# Editing a minibinder against a putative quinol monooxygenase

The target was a putative quinol monooxygenase from Alphaproteobacteria, possibly a single domain of the protein.

Target sequence: MSAIVHVVAVLETKPGTRDAVLAAFADNLPAVLAEKGCLKYVPTVDTETSAAPYGPDTIVVIEEWETQGDLDAHAVAPHMAKFSQRIGDHIIGRRIHVMTQA

Starting 65-residue minibinder: NKLTRAEIAQWKFEVINADSAEEIREVIERYQGRIPDDPELRELAEDVLEFARAELARAEAREAQ

Computed backbone of the complex, before any changes:
Amino acid sequence: MSAIVHVVAVLETKPGTRDAVLAAFADNLPAVLAEKGCLKYVPTVDTETSAAPYGPDTIVVIEEWETQGDLDAHAVAPHMAKFSQRIGDHIIGRRIHVMTQA
Amino acid sequence: NKLTRAEIAQWKFEVINADSAEEIREVIERYQGRIPDDPELRELAEDVLEFARAELARAEAREAQ
């Protein structure tokens, strides 16, 4: 039995484009939540009171997947390819961190 | 050996996490010769390659400005 896979994906958007990227996340969310093994998929932004904010152009996606295989399938799913095409010109950087419980 | 499904996903993660056009070129070179003959896996791998080439073009444009 493998541990749940946790993901923190940090995306940097071009100034002025974060709302368009958030809209793309919202449109894609039903398909992601329907994927085998998707336990959590939550796009987030800073709270108003964050002492150490990421900034106005950052999205942090917090994810949980039952297995690495489920995350792998997610990475190459057709709806993710369409999502990537939709947001590609808005993104200036991203980092995906794949984590396990300590 | 030809790429497995897991390796195709790993290829995409390496492109996503690359910090420069040079790094993206290196990731593409490492994997592009291993595209499988299986039609389903070939389509997935070719989709990752297309994504990688688009990301490379974007990185090149950013570095040129």

The site ran from the target's helical residues L71, D72, A75, V76, P78, A81, S84, G88 and D89, through loop residue I91, to strand residues I92, R94, R95 and I96. The starting binder met it mainly with helices 1 and 3.

All structures and binding outcomes here were computed, and none was measured in the lab. Each variant was made from the running best and compared with it.

## K12E and D19A

With K12E and D19A applied, predicted binding went down sharply. Binder K12, in helix 1, had hydrogen-bonded to the backbone of target A75, and loop residue D19 had formed a salt bridge with target R95. The variant could not be placed reliably. Glutamate cannot donate that hydrogen bond and alanine has no charge, so either edit could have been responsible.

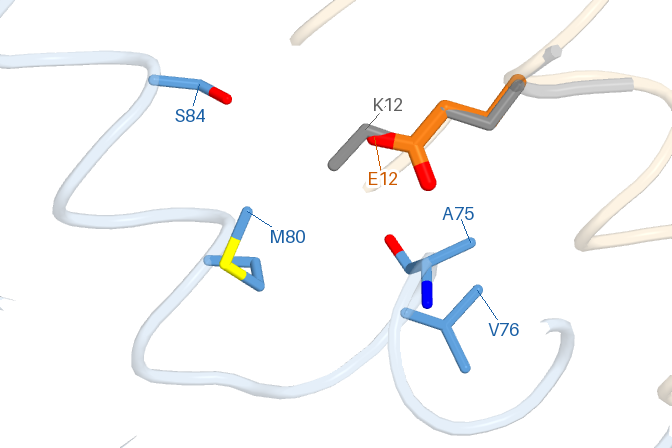
K12E beside target A75, V76, M80 and S84, with the old side chain in gray, the new one in orange and target residues in blue. These views use one predicted model apiece and draw its polar contacts as dashes; a bond that most other predictions lack is treated as absent in the text.

## V27I and E50A

With V27I and E50A, predicted binding improved. Binder position 27, in helix 2, had no lasting target contact before or after. E50, in helix 3, had grazed target Q85, whereas alanine made no steady contact, and binder F51 lost its packing against target R94. These contacts did not explain the gain, and neither edit could be credited alone. Both were carried forward.

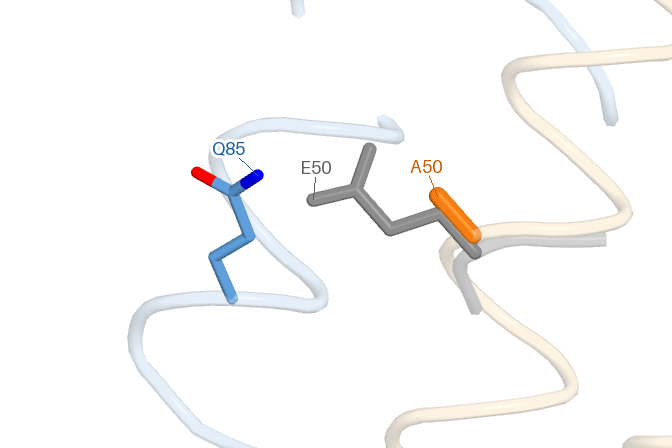
E50A beside target Q85.

## R58H

With R58H, the modelled association seemed to deteriorate. Binder R58, in helix 3, had packed against target G88, hydrogen-bonded to its backbone and formed a salt bridge with target D89. Histidine kept only the packing, although binder F51 regained target R94. Shorter and mostly neutral, histidine probably lacked the reach and charge for the polar contacts.

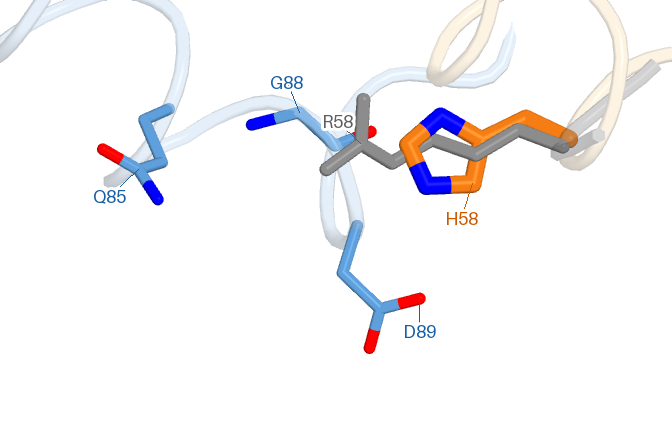
R58H beside target Q85, G88 and D89.

## R58E

The R58E variant was predicted to be a far weaker binder than the running best. Arginine's contacts with target G88 and D89 gave way to an uncertain binding position. The edit removed a hydrogen-bond donor and put a negative charge where D89 would likely repel it.

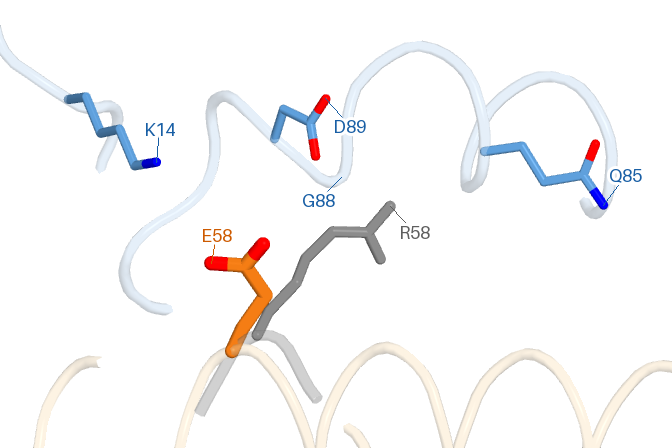
R58E beside target K14, Q85, G88 and D89.

## L44Y

L44Y made the design bind the target much worse in the prediction. Binder L44, in helix 3, had rested against target V76, a pairing of two aliphatic side chains. With tyrosine, no dependable complex emerged. Its long, rigid ring and polar hydroxyl may have fitted poorly in leucine's space.

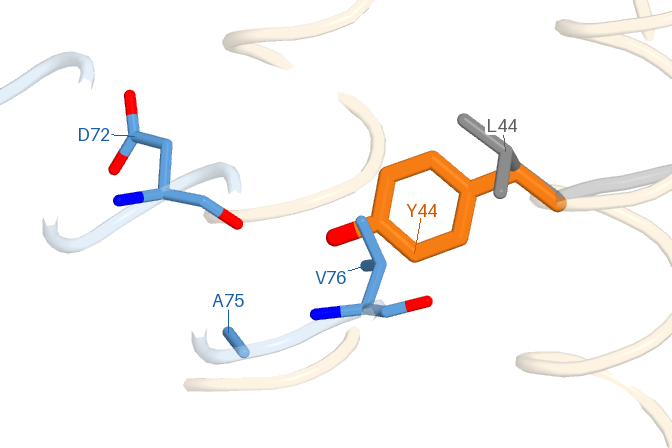
L44Y, laid onto the earlier design's pose, beside target D72, A75 and V76.

## F13I and R58I

The computed binding outcome for F13I with R58I was a large loss. Binder F13, in helix 1, had covered a hydrophobic patch of target L71, A75 and I96, while R58 had engaged target G88 and D89. The variant's placement was uncertain. Isoleucine offers neither a broad aromatic face nor a charge, so both sites may have suffered.

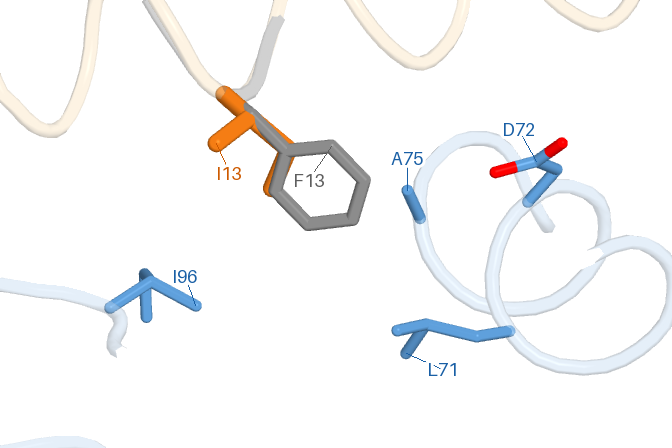
F13I beside target L71, D72, A75 and I96.

## A6L

When A6L was applied, predicted binding fell steeply. Binder A6, in helix 1, had only brushed target D72, and the leucine variant had no reliable placement. So light a contact explained little, though a bulky nonpolar group may have crowded the aspartate or shielded it from water.

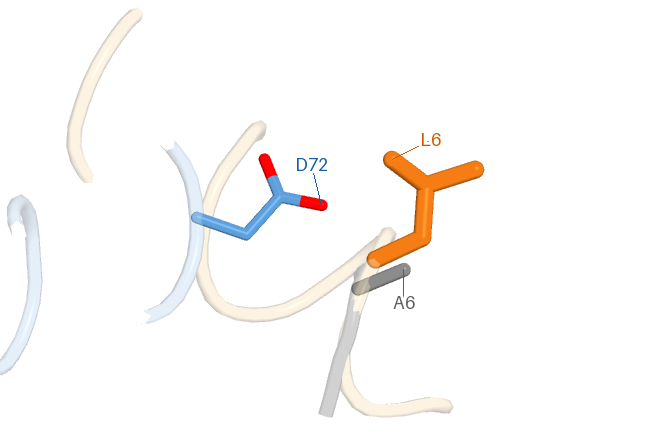
A6L beside target D72.

## L44S

With L44S, modelled binding weakened greatly. Binder L44 had packed against target V76, but the serine variant found no convincing position on the target. Small, polar serine presumably left the valine uncovered. Together with L44Y, this suggested a need for a nonpolar side chain of particular size.

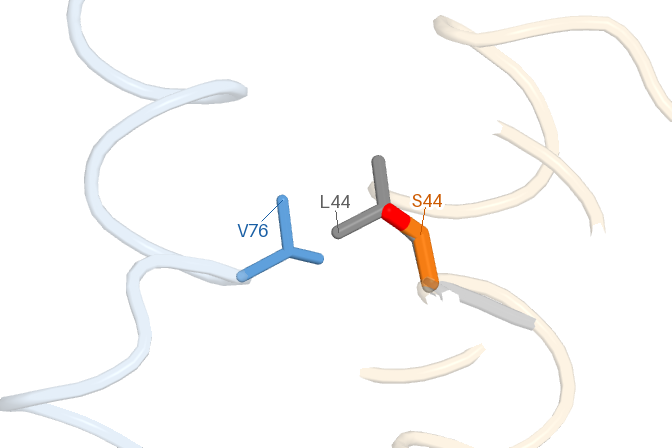
L44S, laid onto the earlier design's pose, beside target V76.

## R58K

With R58K, the predicted association seemed to deteriorate badly. Lysine kept the hydrogen bond to the backbone of target G88 but lost the packing there and the salt bridge with target D89. Its charge instead lay near the like charge of target R94, against which binder F51 packed again. That repulsion might explain why lysine fared worse than histidine. Positive charge alone apparently could not replace arginine's reach and broad guanidinium group.

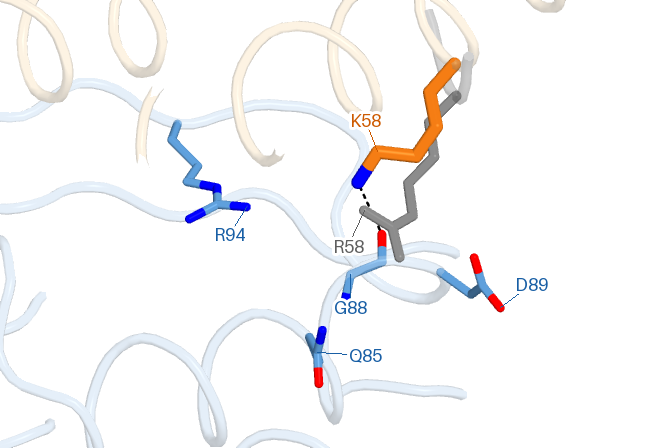
R58K beside target Q85, G88, D89 and R94.

## L44V

The L44V variant was computed to be much the weaker binder. Valine still packed against target V76, as leucine had, and binder F51 regained target R94, so the contacts did not account for the drop. Valine is shorter and less comfortable in a helix, and it may have filled the space less well. All three replacements pointed to leucine's shape mattering.

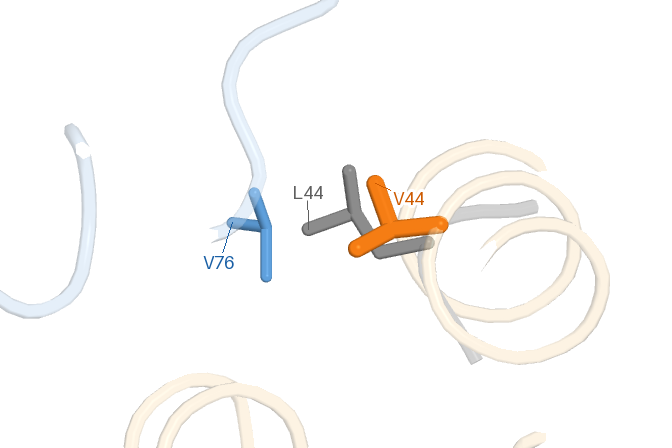
L44V beside target V76.

## I8G and I16V

I8G with I16V made predicted binding far worse. In binder helix 1, I8 had lightly touched target V76, and I16 had packed against target R94 and I96. The variant could not be positioned with confidence. Glycine may have loosened the helix and valine may have thinned the packing, but this variant could not separate those effects.

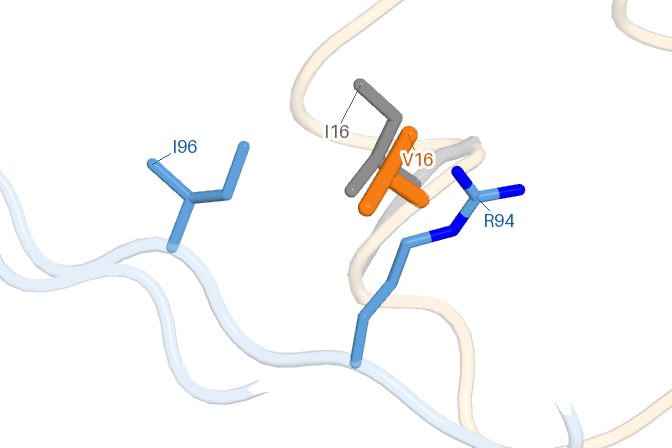
I16V, laid onto the earlier design's pose, beside target R94 and I96.

## K12N and F51W

The predicted outcome for K12N with F51W was a heavy loss of binding. Binder K12 had reached the backbone of target A75, and F51, in helix 3, had lain against target S84. No trustworthy arrangement was found afterwards. Asparagine may have been too short, tryptophan too large, or both.

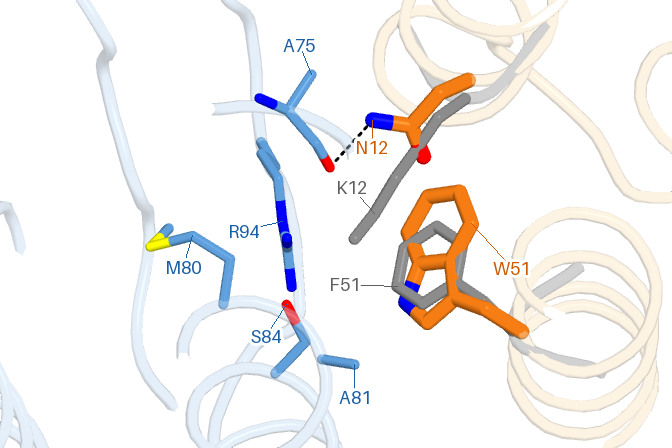
K12N and F51W beside target A75, M80, A81, S84 and R94.

## F51Q

With F51Q applied alone, computed binding went down sharply. The ring of binder F51 had packed against target S84, and the glutamine variant had no well-defined placement. A flexible, polar amide was probably a poor substitute for a flat, nonpolar surface. The earlier tryptophan variant had retained an aromatic ring, but its second edit obscured whether a larger ring could fit.

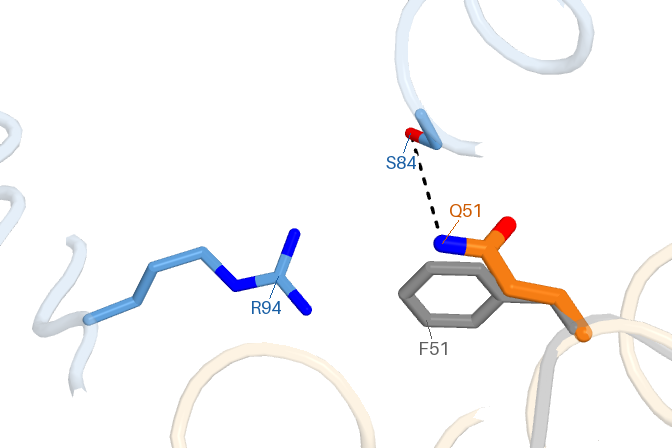
F51Q beside target S84 and R94.

## K12R and F13Y

With K12R and F13Y, predicted binding weakened greatly. Binder R12 kept the hydrogen bond to the backbone of target A75 and added packing there. Y13 touched target L71, A75 and I96 just as phenylalanine had, and binder F51 regained target R94. The contacts therefore left the loss unexplained. Burying tyrosine's hydroxyl in a hydrophobic patch might have been costly, but the bulkier arginine could not be ruled out.

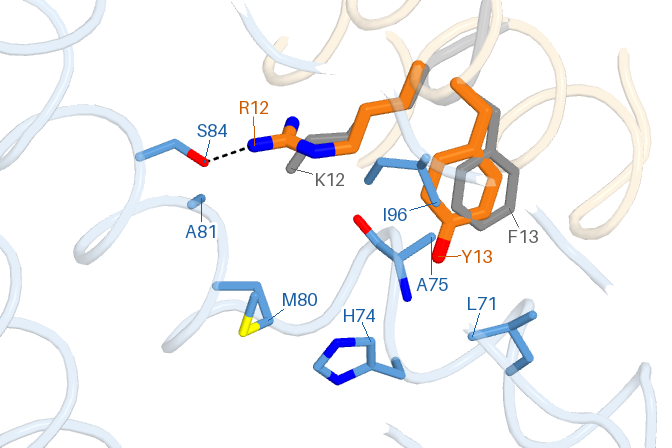
K12R and F13Y beside target L71, H74, A75, M80, A81, S84 and I96.

## I16V

With I16V alone, the modelled association seemed to deteriorate. Binder V16 packed against target R94 and I96, as isoleucine had, so the partners were unchanged. It may have lost some contact surface while offering nothing in return. The drop was milder than for the earlier pair, suggesting that I8G had added to that loss.

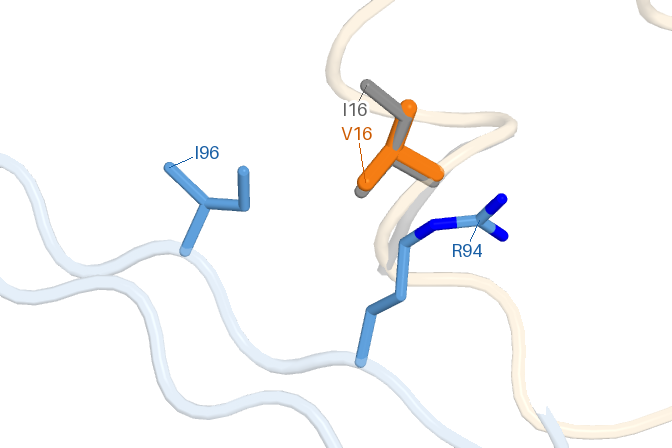
I16V beside target R94 and I96.

## I16D

The I16D variant was predicted to be the stronger binder. Aspartate kept isoleucine's packing against target R94 and I96 and added a salt bridge with R94. Elsewhere, binder K12 lost its hydrogen bond to target A75. The charge pairing likely outweighed that loss, and would explain why aspartate helped where valine, also smaller than isoleucine, had not. I16D joined V27I and E50A in the running best.

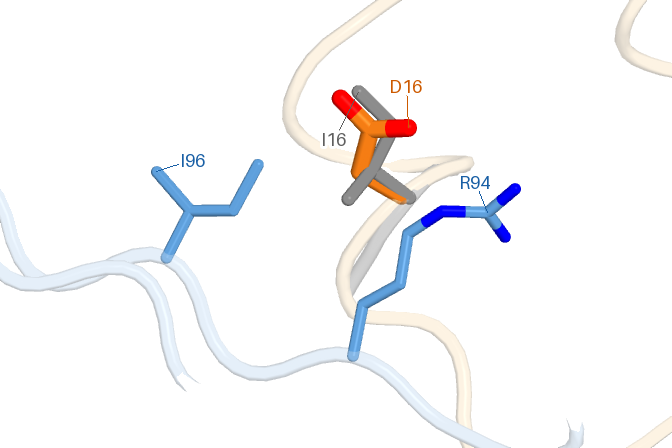
I16D beside target R94 and I96.

## R5L

R5L made the design bind the target better in the prediction. Binder R5, in helix 1, had made no persistent target contact, while leucine just reached target V76. It may have extended the nonpolar cover that binder L44 gave this valine, though so faint a contact was at best a partial explanation. R5L was carried forward.

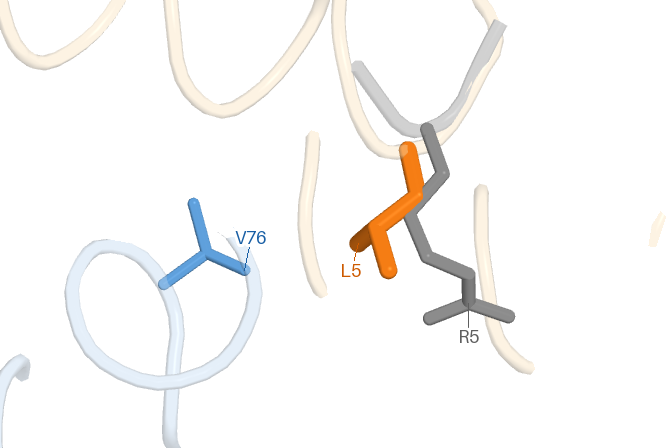
R5L beside target V76.

## N17S

The computed binding outcome for N17S was a large loss. Binder N17, in helix 1, had hydrogen-bonded through its backbone to target R95, and had also packed against target I96 and hydrogen-bonded to its backbone. Serine only skimmed target R94 and I96, with both hydrogen bonds gone. Asparagine's longer amide side chain probably anchored this end of the helix to the strand.

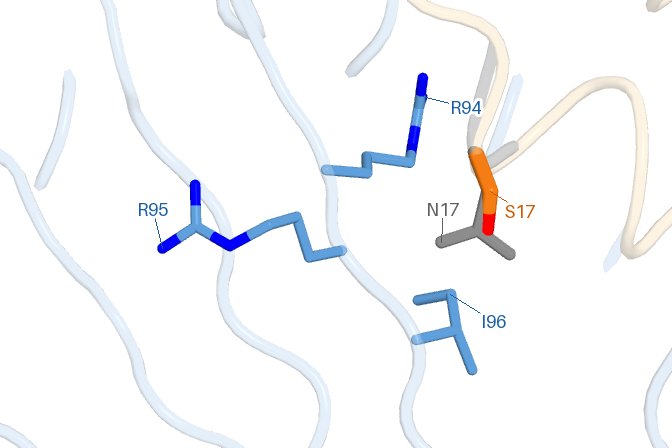
N17S beside target R94, R95 and I96.

## The resulting design

The best design overall carried R5L, I16D, V27I and E50A. It was predicted to bind far better than the start, with a confidently modelled interface.

Final sequence: NKLTLAEIAQWKFEVDNADSAEEIREIIERYQGRIPDDPELRELAEDVLAFARAELARAEAREAQ

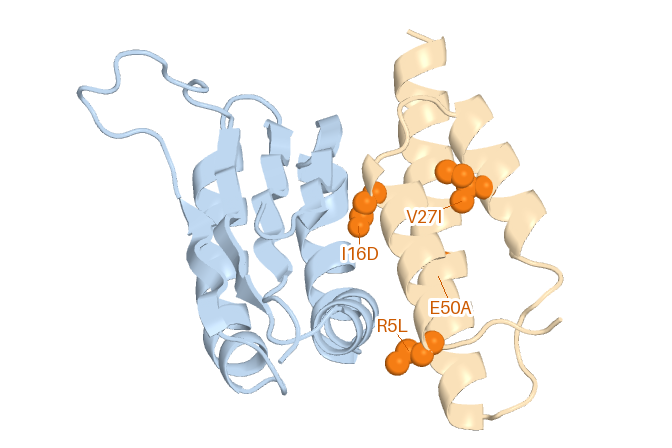
The whole final complex, with the target in pale blue, the binder in pale orange and side chains that differ from the start as orange spheres.

## What this target wants from a binder

On the nonpolar surface, the predictions favored binder leucine at 44 against target V76, leucine at 5 nearby, and phenylalanine at 51 against target S84 and R94. Binder F13 covered target L71, A75 and I96, though it was only ever changed alongside another edit.

At the polar sites, they favored binder arginine at 58 for target G88 and D89, aspartate at 16 for target R94, and asparagine at 17 for target R95 and I96. The final model also held salt bridges from binder D19 to target R95 and binder E55 to target R94, with binder A9 packed against target D72 and binder D47 against target A81. None of these last four positions was tested alone.

The predictions argued against bulk at binder position 6, valine at 16, serine at 17, glutamine at 51, and every replacement tried at 44 and 58. Even the conservative-looking L44V and R58K were heavily disfavored, suggesting that this site selects for side-chain shape and reach as well as polarity and charge.